Interviewer: The target is a cysteine-rich small domain-containing protein from Pseudomonadota, possibly just one domain. Its sequence: MQPKDTTTNEAYKGFTNSDCPFYPCHPGVKREFNCLFCYCPLSALECPGNYQVFVSANGVTRKDCSACTLPHDGYRQSWNFIQKWLERPVHWRGLPQTRRYPQQPENALPDETTGA

The starting nanobody, numbered sequentially rather than by antibody convention: DVQLVESGGGSVQAGGSLRLSCAASGKTDYLLMMGWFRQAPGKEREGVAAGNTFFGPTYYADSVKGRFTVSLDNAENTVYLQMNSLKPEDTALYYCAAIDLHDYLYTHRGRFSYWGQGTQVTVSS

Here is the predicted structure of the unmutated complex.
């Protein structure tokens, strides 16, 4: 699917629903709050998100993504991230997240021991 | 495999500026983060600055905050380090490093798996 020829804007990359009763549903979003991926396309996939694992009332293992900001932090940024990640989809193994994908300046690096 | 090549090192007087570049080549489609490390003689290698390919800078060492700026050009698979207000203490061999998606997802922690050969930065007083 391609953008219609009537516009060159990037409005399709995100929007903010500030009238949502849950807004803002993810703490720590620093850029435009992107509601486009409220139901994250990566939910059933291996992803770099900050999620925890829980078992729903009907016995299904699921991700709790309430602390994750990756699909919500900026329109262009989160759009580009989601599009790239979906190029190589891998089914989620149902396991806890042991790694994070940092998005903001912090006083810590990812693990640097490889190559030392 | 990914190859990283640094450039832009050299000698400069204290207070001066240098801009380092690191170009990635090979299987670069899935690079997630790129960054800079440095090692002075007799010291351990330390992280300087890093950024992720979608959200920009993620790390600066306290010793370089406000003086150094990391930036990434995803179209060129290149990371830059703009170094301003250089001090003799910044003298070191500067290494570019990178993490790809598969290493990040399938190791215990994300690790910098690719390293350049280094470029020397010398700051005279």
């Amino acid at each position: 699917m391609q953008p219609k020829d009537t516009t060159t804007n990037e409005a399709y990359k995100g929007f903010t629903n500030s009238d949502c009763p849950f807004y803002p549903c993810h703490p720590g979003v620093k850029r435009e709050f992107n509601c486009l991926f409220c139901y994250c396309p990566l939910s059933a996939l291996e992803c770099p998100g900050n999620y925890q694992v829980f078992v729903s009332a009907n016995g299904v293992t699921r991700k709790d993504c309430s602390a994750c900001t990756l699909p919500h932090d900026g329109y262009r940024q989160s759009w580009n991230f989601i599009q790239k990640w979906l190029e190589r989809p891998v089914h989620w193994r149902g396991l806890p997240q042991t790694r994070r994908y940092p998005q903001q300046p912090e006083n810590a690096l990812p693990d640097e021991t490889t190559g030392a | 495999d990914v190859q990283l090549v640094e450039s832009g090192g050299g000698s400069v007087q204290a207070g001066g500026s240098l801009r380092l570049s690191c170009a990635a080549s090979g299987k670069t489609d899935y690079l997630l983060m790129m960054g800079w490390f440095r090692q002075a003689p007799g010291k351990e290698r330390e992280g300087v600055a890093a950024g992720n390919t979608f959200f920009g800078p993620t790390y600066y060492a306290d010793s370089v905050k406000g003086r150094f700026t990391v930036s990434l050009d995803n179209a060129e698979n290149t990371v830059y380090l703009q170094m301003n207000s250089l001090k003799p203490e910044d003298t070191a061999l500067y290494y570019c490093a990178a993490i790809d998606l598969h290493d990040y997802l399938y190791t215990h922690r994300g690790r910098f798996s690719y390293w350049g050969q280094g470029t020397q930065v010398t700051v005279s007083s």

Where does it sit?

Designer: Against a helical face around target Phe81 and Trp85, and along the stretch from Arg99 onward. All structures and outcomes here are computed, not measured. Whenever I describe a binder residue's contacts, its partners are target residues.

Interviewer: Would P57Y, Y106L and R111D give a firmer hold?

Designer: Yes, firmer by prediction. In CDR2, Pro57 only grazes the target, whereas Tyr57 reaches Lys30 and Gln103 and hydrogen-bonds to Arg31 and Asp73. In CDR3, Leu106 loses tyrosine's faint contact, and binder Asp111 hydrogen-bonds to Thr113, replacing arginine's contacts with target Asp111 and Thr114. Tyr57 may contribute, but no change is isolated. All three carry forward.

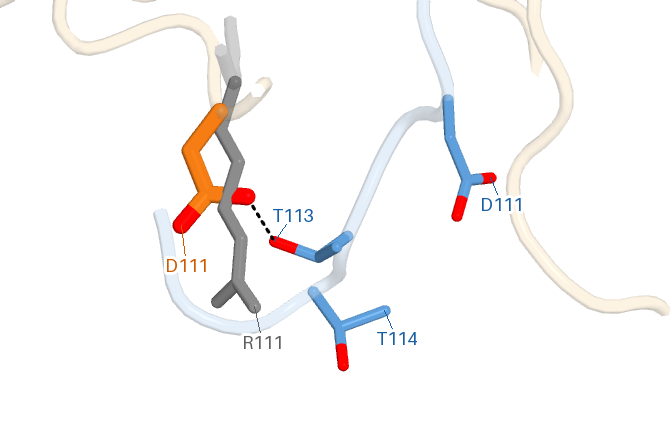
R111D near target Asp111, Thr113 and Thr114, with the old side chain gray, the new orange and target residues blue. The close-ups each come from a single predicted structure, whose polar contacts are dashed; the discussion ignores those that don't recur across predictions.

Interviewer: Is the Y30D, Y59G candidate stronger or weaker than the running best?

Designer: Predicted stronger. In CDR1, Asp30 trades tyrosine's hydrogen bond to Glu87 for a salt bridge with Lys84, which may outweigh having Glu87's like charge nearby. Gly59 gives up Tyr59's hydrogen bonds and most of its packing, so its contacts explain no gain. Both changes stay.

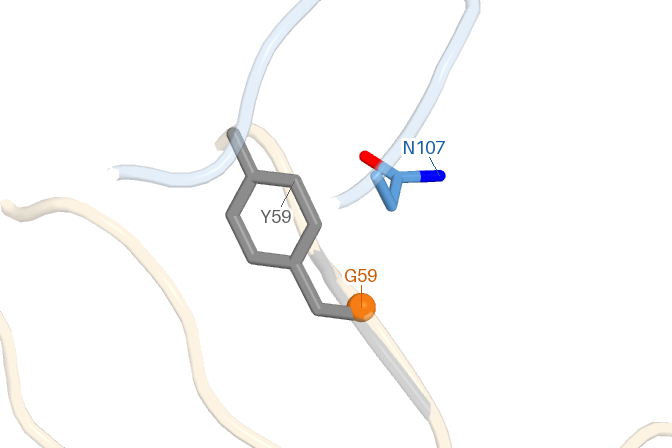
Y59G near target Asn107, with the old binder laid onto the new pose.

Interviewer: A colleague thinks G59A with H102F binds more poorly. True?

Designer: No, predicted binding is comparable. Ala59 rests against Leu109, which glycine only brushes. In CDR3, Phe102 swaps histidine's hydrogen bond to Arg88 for packing across Lys84, Trp85 and Arg88. The pose shifts, and gains and losses may cancel. The running best stands.

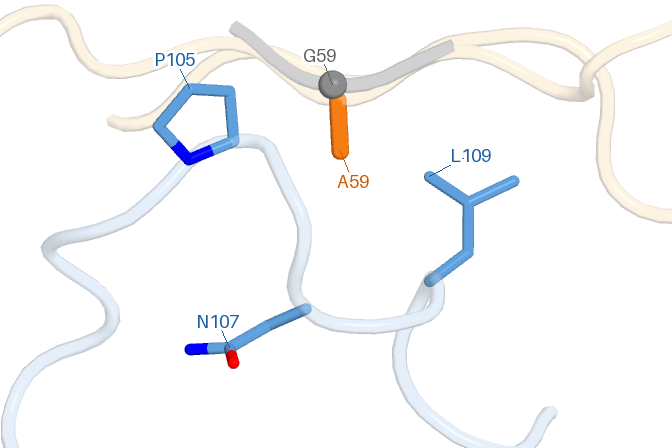
G59A near target Pro105, Asn107 and Leu109, with the old binder laid onto the new pose.

Interviewer: Would D30W, F55Y and Y57F tighten the grip?

Designer: No, the predicted grip is far weaker, with no reliable pose. Trp30 cannot form the Lys84 salt bridge, and Phe57 lacks a hydroxyl for Asp73. Tyr55 adds a hydroxyl where phenylalanine nestles among Leu70, Gln77 and Phe81. Any could be responsible.

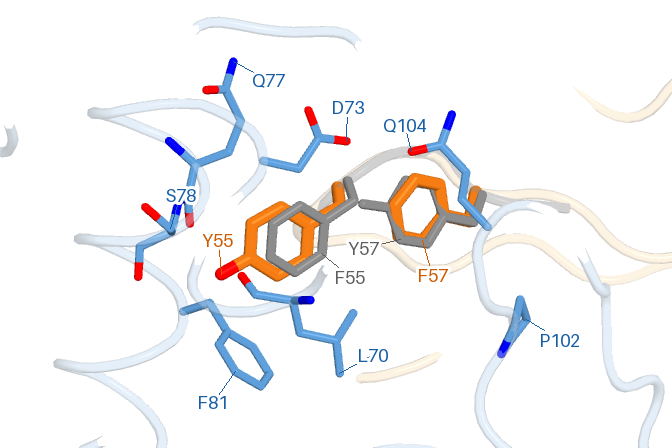
F55Y and Y57F laid onto the earlier pose, near target Leu70, Asp73, Phe81 and Pro102.

Interviewer: F55K with L105D: stronger or weaker?

Designer: Far weaker in the prediction, and the binder cannot be placed confidently. Phe55 lies against Leu70 and Phe81, and CDR3's Leu105 against Glu46 and Trp85. Charges probably suit these greasy contacts poorly, and Glu46 could repel aspartate.

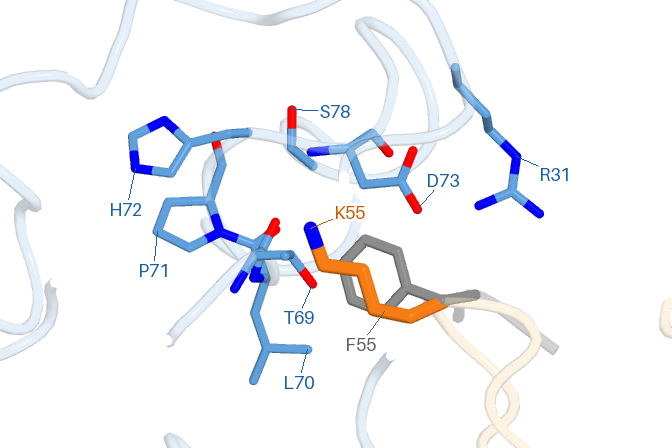
F55K laid onto the earlier pose, near target Arg31, Leu70 and Asp73.

Interviewer: Does G51P with Y104L bind more poorly, as my colleague suspects?

Designer: Yes, much more poorly by prediction, with no dependable pose. Gly51 has no lasting contact, but proline could distort CDR2. Tyr104 covers Pro48, Arg99 and Arg100 and hydrogen-bonds to Arg100's backbone; leucine offers neither ring nor hydroxyl.

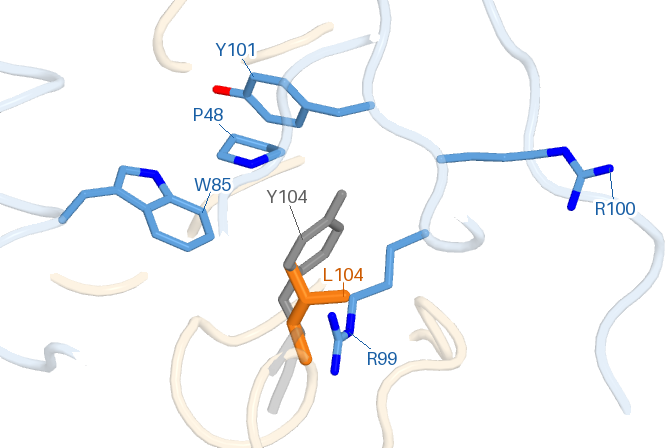
Y104L laid onto the earlier pose, near target Pro48, Arg99 and Arg100.

Interviewer: Would Y57S, H102Q and L105S hold more firmly?

Designer: No, the modelled hold is far looser and the placement uncertain. Serine is probably too short to replace Tyr57's bond to Asp73 or Leu105's packing on Trp85, while Gln102 removes the ring beside Arg88.

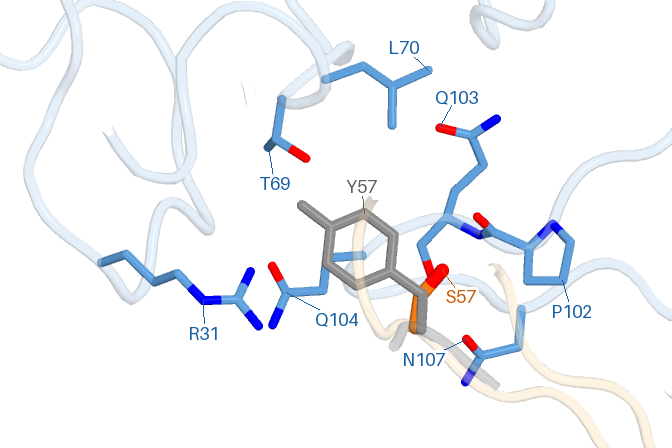
Y57S laid onto the earlier pose, near target Pro102, Gln103 and Gln104.

Interviewer: Is G59R with L105F stronger or weaker?

Designer: Predicted far weaker. Arg59 gains a salt bridge with Glu106, and Phe105 touches more than leucine does, including Pro48, Phe81 and Arg99. But the pose moves, and binder Leu32 leaves Trp85 while Met33 leaves Tyr101 and Pro102. The added bulk may displace the binder.

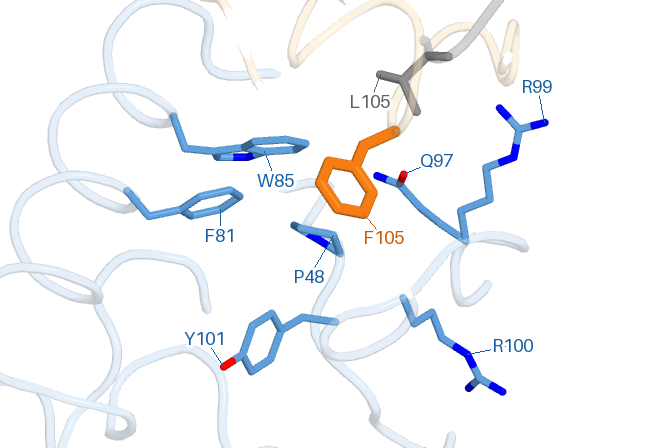
L105F near target Pro48, Phe81, Trp85 and Arg99, with the old binder laid onto the new pose.

Interviewer: My colleague expects poorer binding from N52D with H102F. Your view?

Designer: No, it is predicted to bind more strongly. CDR2's Asp52 hydrogen-bonds to Tyr101, whereas asparagine bonds to Pro102's backbone. Phe102 again spreads from Arg88 onto Lys84 and Trp85, plausibly a good bed for a nonpolar ring. The pose shifts, bringing binder Met33 onto Pro105 and Ala108. Since H102F only ties alongside G59A, I credit the pair, which becomes the running best.

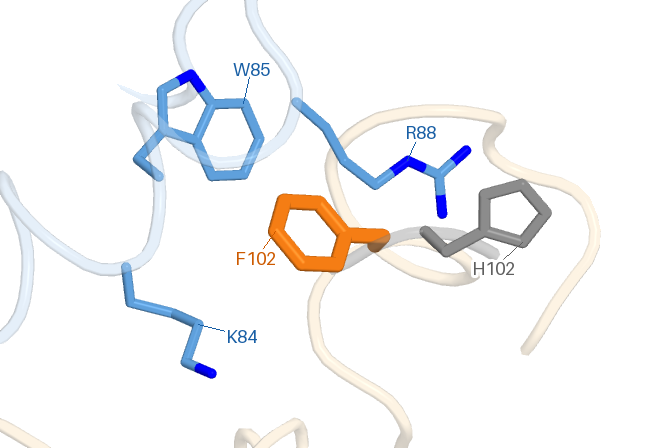
H102F beside target Lys84, Trp85 and Arg88.

Interviewer: Would L32Y, Y57V and F102W strengthen the hold?

Designer: No, the computed hold is much weaker. In CDR1, Tyr32 keeps leucine's Tyr101 contact but loses Pro102. Trp102 meets the same partners as phenylalanine. Val57 touches only Pro102 and forfeits tyrosine's hydrogen bonds to Asp73 and Gln103, a plausible cost.

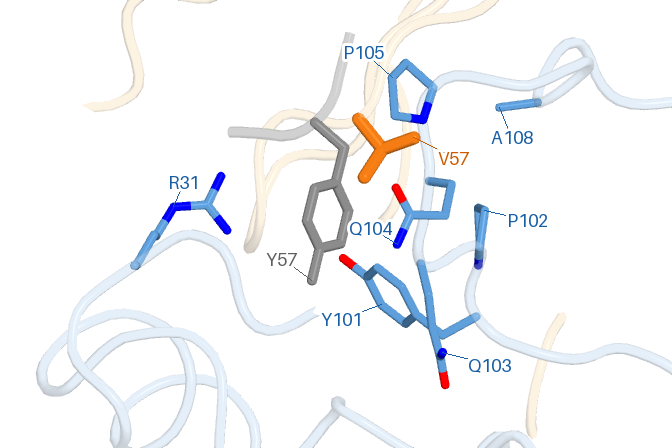
Y57V near target Tyr101, Pro102, Gln103 and Pro105.

Interviewer: F54L, L101I and Y104F together: stronger or weaker?

Designer: Weaker, the prediction says. Leu54 retains Asn80, Phe81 and Tyr101 but loses phenylalanine's reach to Lys84. Ile101 keeps leucine's partners, Lys84 and Trp85. Phe104 touches more residues than tyrosine but drops the backbone hydrogen bond to Arg99. With the pose shifting too, the cause is unclear.

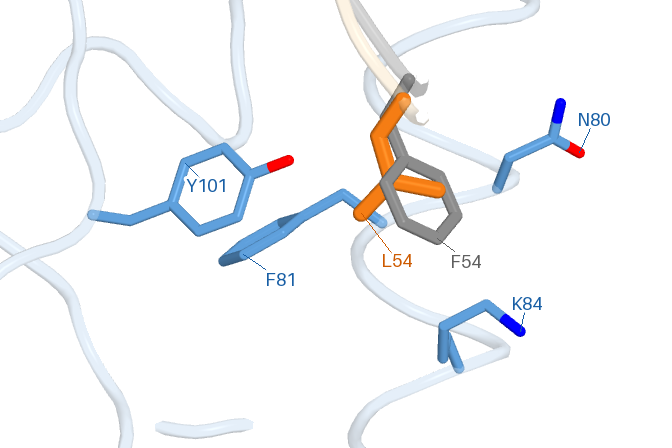
F54L near target Asn80, Phe81, Lys84 and Tyr101.

Interviewer: Is my colleague correct that D30Y with Y57P binds more poorly?

Designer: Yes, far more poorly by prediction. Both restore starting residues. Tyr30 leans on Arg88 instead of pairing with Lys84, and Pro57 makes no lasting contact. Losing polar anchors in two loops may explain the displaced pose.

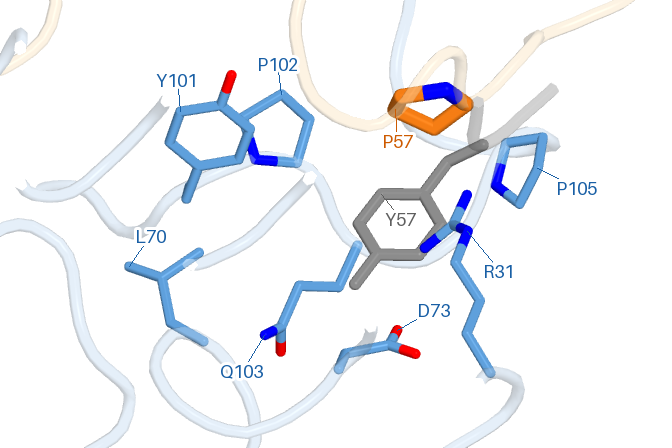
Y57P near target Asp73, Tyr101, Gln103 and Pro105.

Interviewer: Would F55I with G59D grip more firmly?

Designer: No, predicted binding falls sharply, and no trustworthy pose emerges. Isoleucine is nonpolar but may not fill Phe55's broad site from Leu70 to Tyr101. Asp59 also puts a negative charge where glycine skims Glu106.

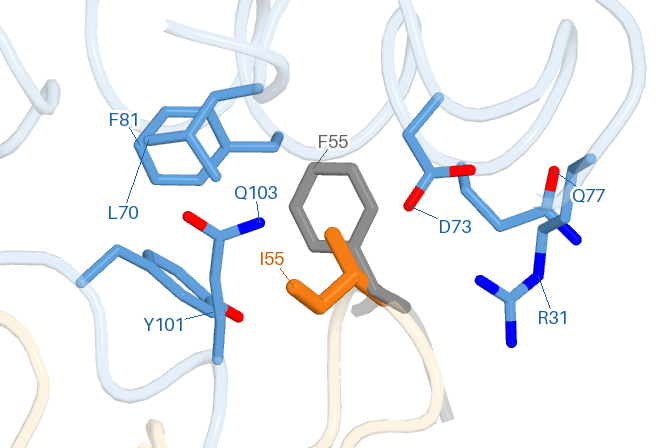
F55I laid onto the earlier pose, near target Leu70, Phe81 and Tyr101.

Interviewer: Is F55R with G59S stronger or weaker?

Designer: Much weaker, as modelled. Arg55 keeps the backbone hydrogen bond to Arg31 and adds one to Pro102, but abandons phenylalanine's packing from Leu70 to Phe81. Ser59 gains a bond to Pro105's backbone. In the shifted pose, these bonds apparently cannot repay the lost packing.

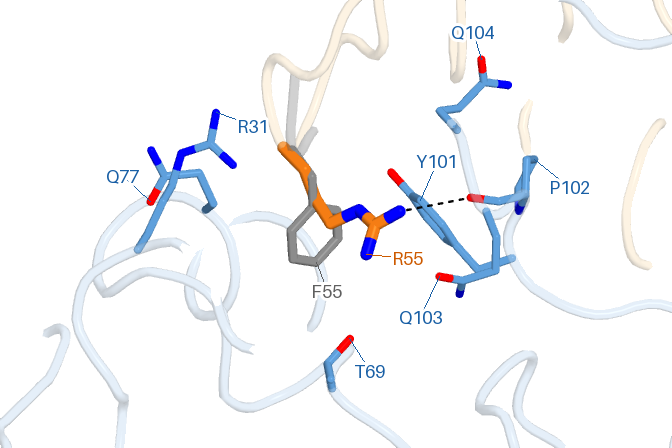
F55R near target Arg31, Gln77, Tyr101 and Pro102.

Interviewer: My colleague expects A50V, D52S and Y57P to bind more poorly. Do you agree?

Designer: Yes, the predicted drop is large. The pose moves, and Val50 meets Pro105 rather than alanine's Leu109. Ser52 preserves the hydrogen bond to Tyr101. Pro57 again loses all of tyrosine's contacts, making it a likely contributor.

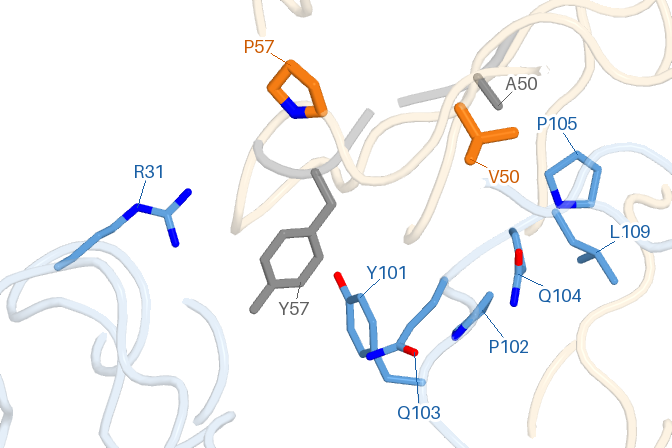
Y57P and A50V near target Tyr101, Gln103, Pro105 and Leu109.

Interviewer: Would Y57P with T58S hold more firmly?

Designer: No, far less firmly in the model. Thr58 only brushes Pro105 and Glu106, so serine has little contact to lose. That points toward the missing Tyr57 and its hydrogen bonds, though proline may also reshape the loop.

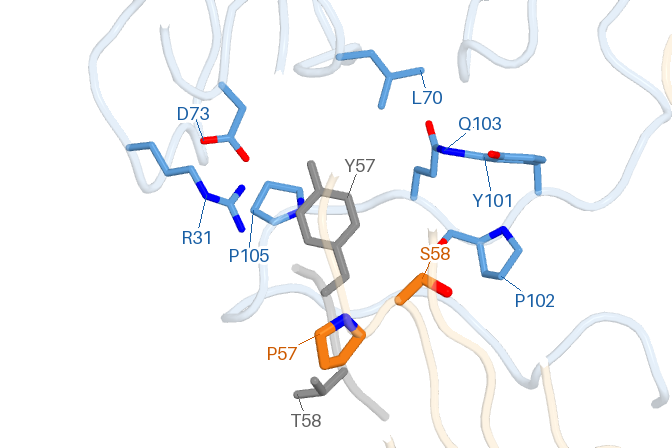
Y57P and T58S near target Asp73, Gln103 and Pro105.

Interviewer: And L32D with L106Y: stronger or weaker?

Designer: Predicted far weaker. Asp32 gains a backbone hydrogen bond to Tyr101 but loses Pro102, placing charge against a ring. Leu106 lies on Trp85, Arg88 and Val90 in the running best, whereas Tyr106 contacts only Glu46. Either loss of nonpolar packing could matter.

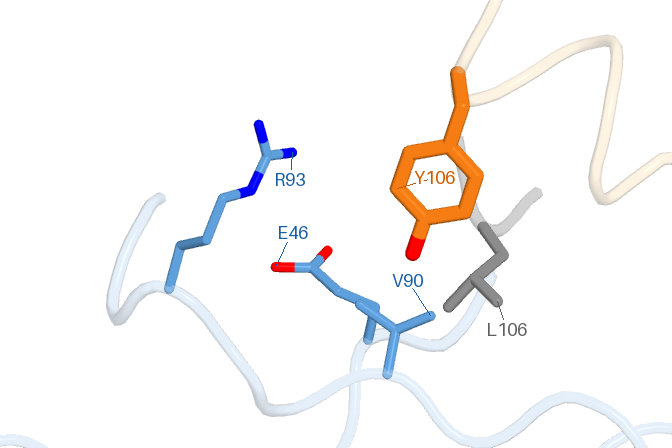
L106Y near target Glu46, Val90 and Arg93, with the old binder laid onto the new pose.

Interviewer: Which design comes out best overall?

Designer: The one carrying Y30D, N52D, P57Y, Y59G, H102F, Y106L and R111D. It has a confidently modelled interface and is predicted to bind far better than the start. Its sequence: DVQLVESGGGSVQAGGSLRLSCAASGKTDDLLMMGWFRQAPGKEREGVAAGDTFFGYTGYADSVKGRFTVSLDNAENTVYLQMNSLKPEDTALYYCAAIDLFDYLLTHRGDFSYWGQGTQVTVSS

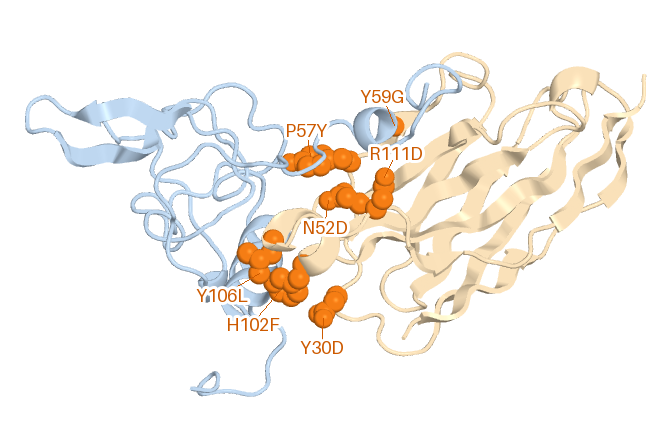
The final complex, target pale blue and binder pale orange, with side chains differing from the start as orange spheres.

Interviewer: What does this target want from a binder?

Designer: The predictions favor aromatic packing with well-placed polar anchors, though grouped changes leave each position's share uncertain. In CDR2, they favor Phe54 and Phe55 around target Phe81, Tyr57 bonding to Asp73 and Gln103, Asp52 beside Tyr101, and glycine at 59. In CDR1, they favor Asp30 facing Lys84 and Leu32 on Tyr101 and Pro102. In CDR3, they favor Phe102 and leucines at 101, 105 and 106 around Trp85, with Tyr104 against Arg99.

They disfavor replacing Phe55 or Tyr57, even conservatively, putting charge into nonpolar contacts, and adding bulk at 59 and 105 together. Extra contacts alone do not ensure better predicted binding.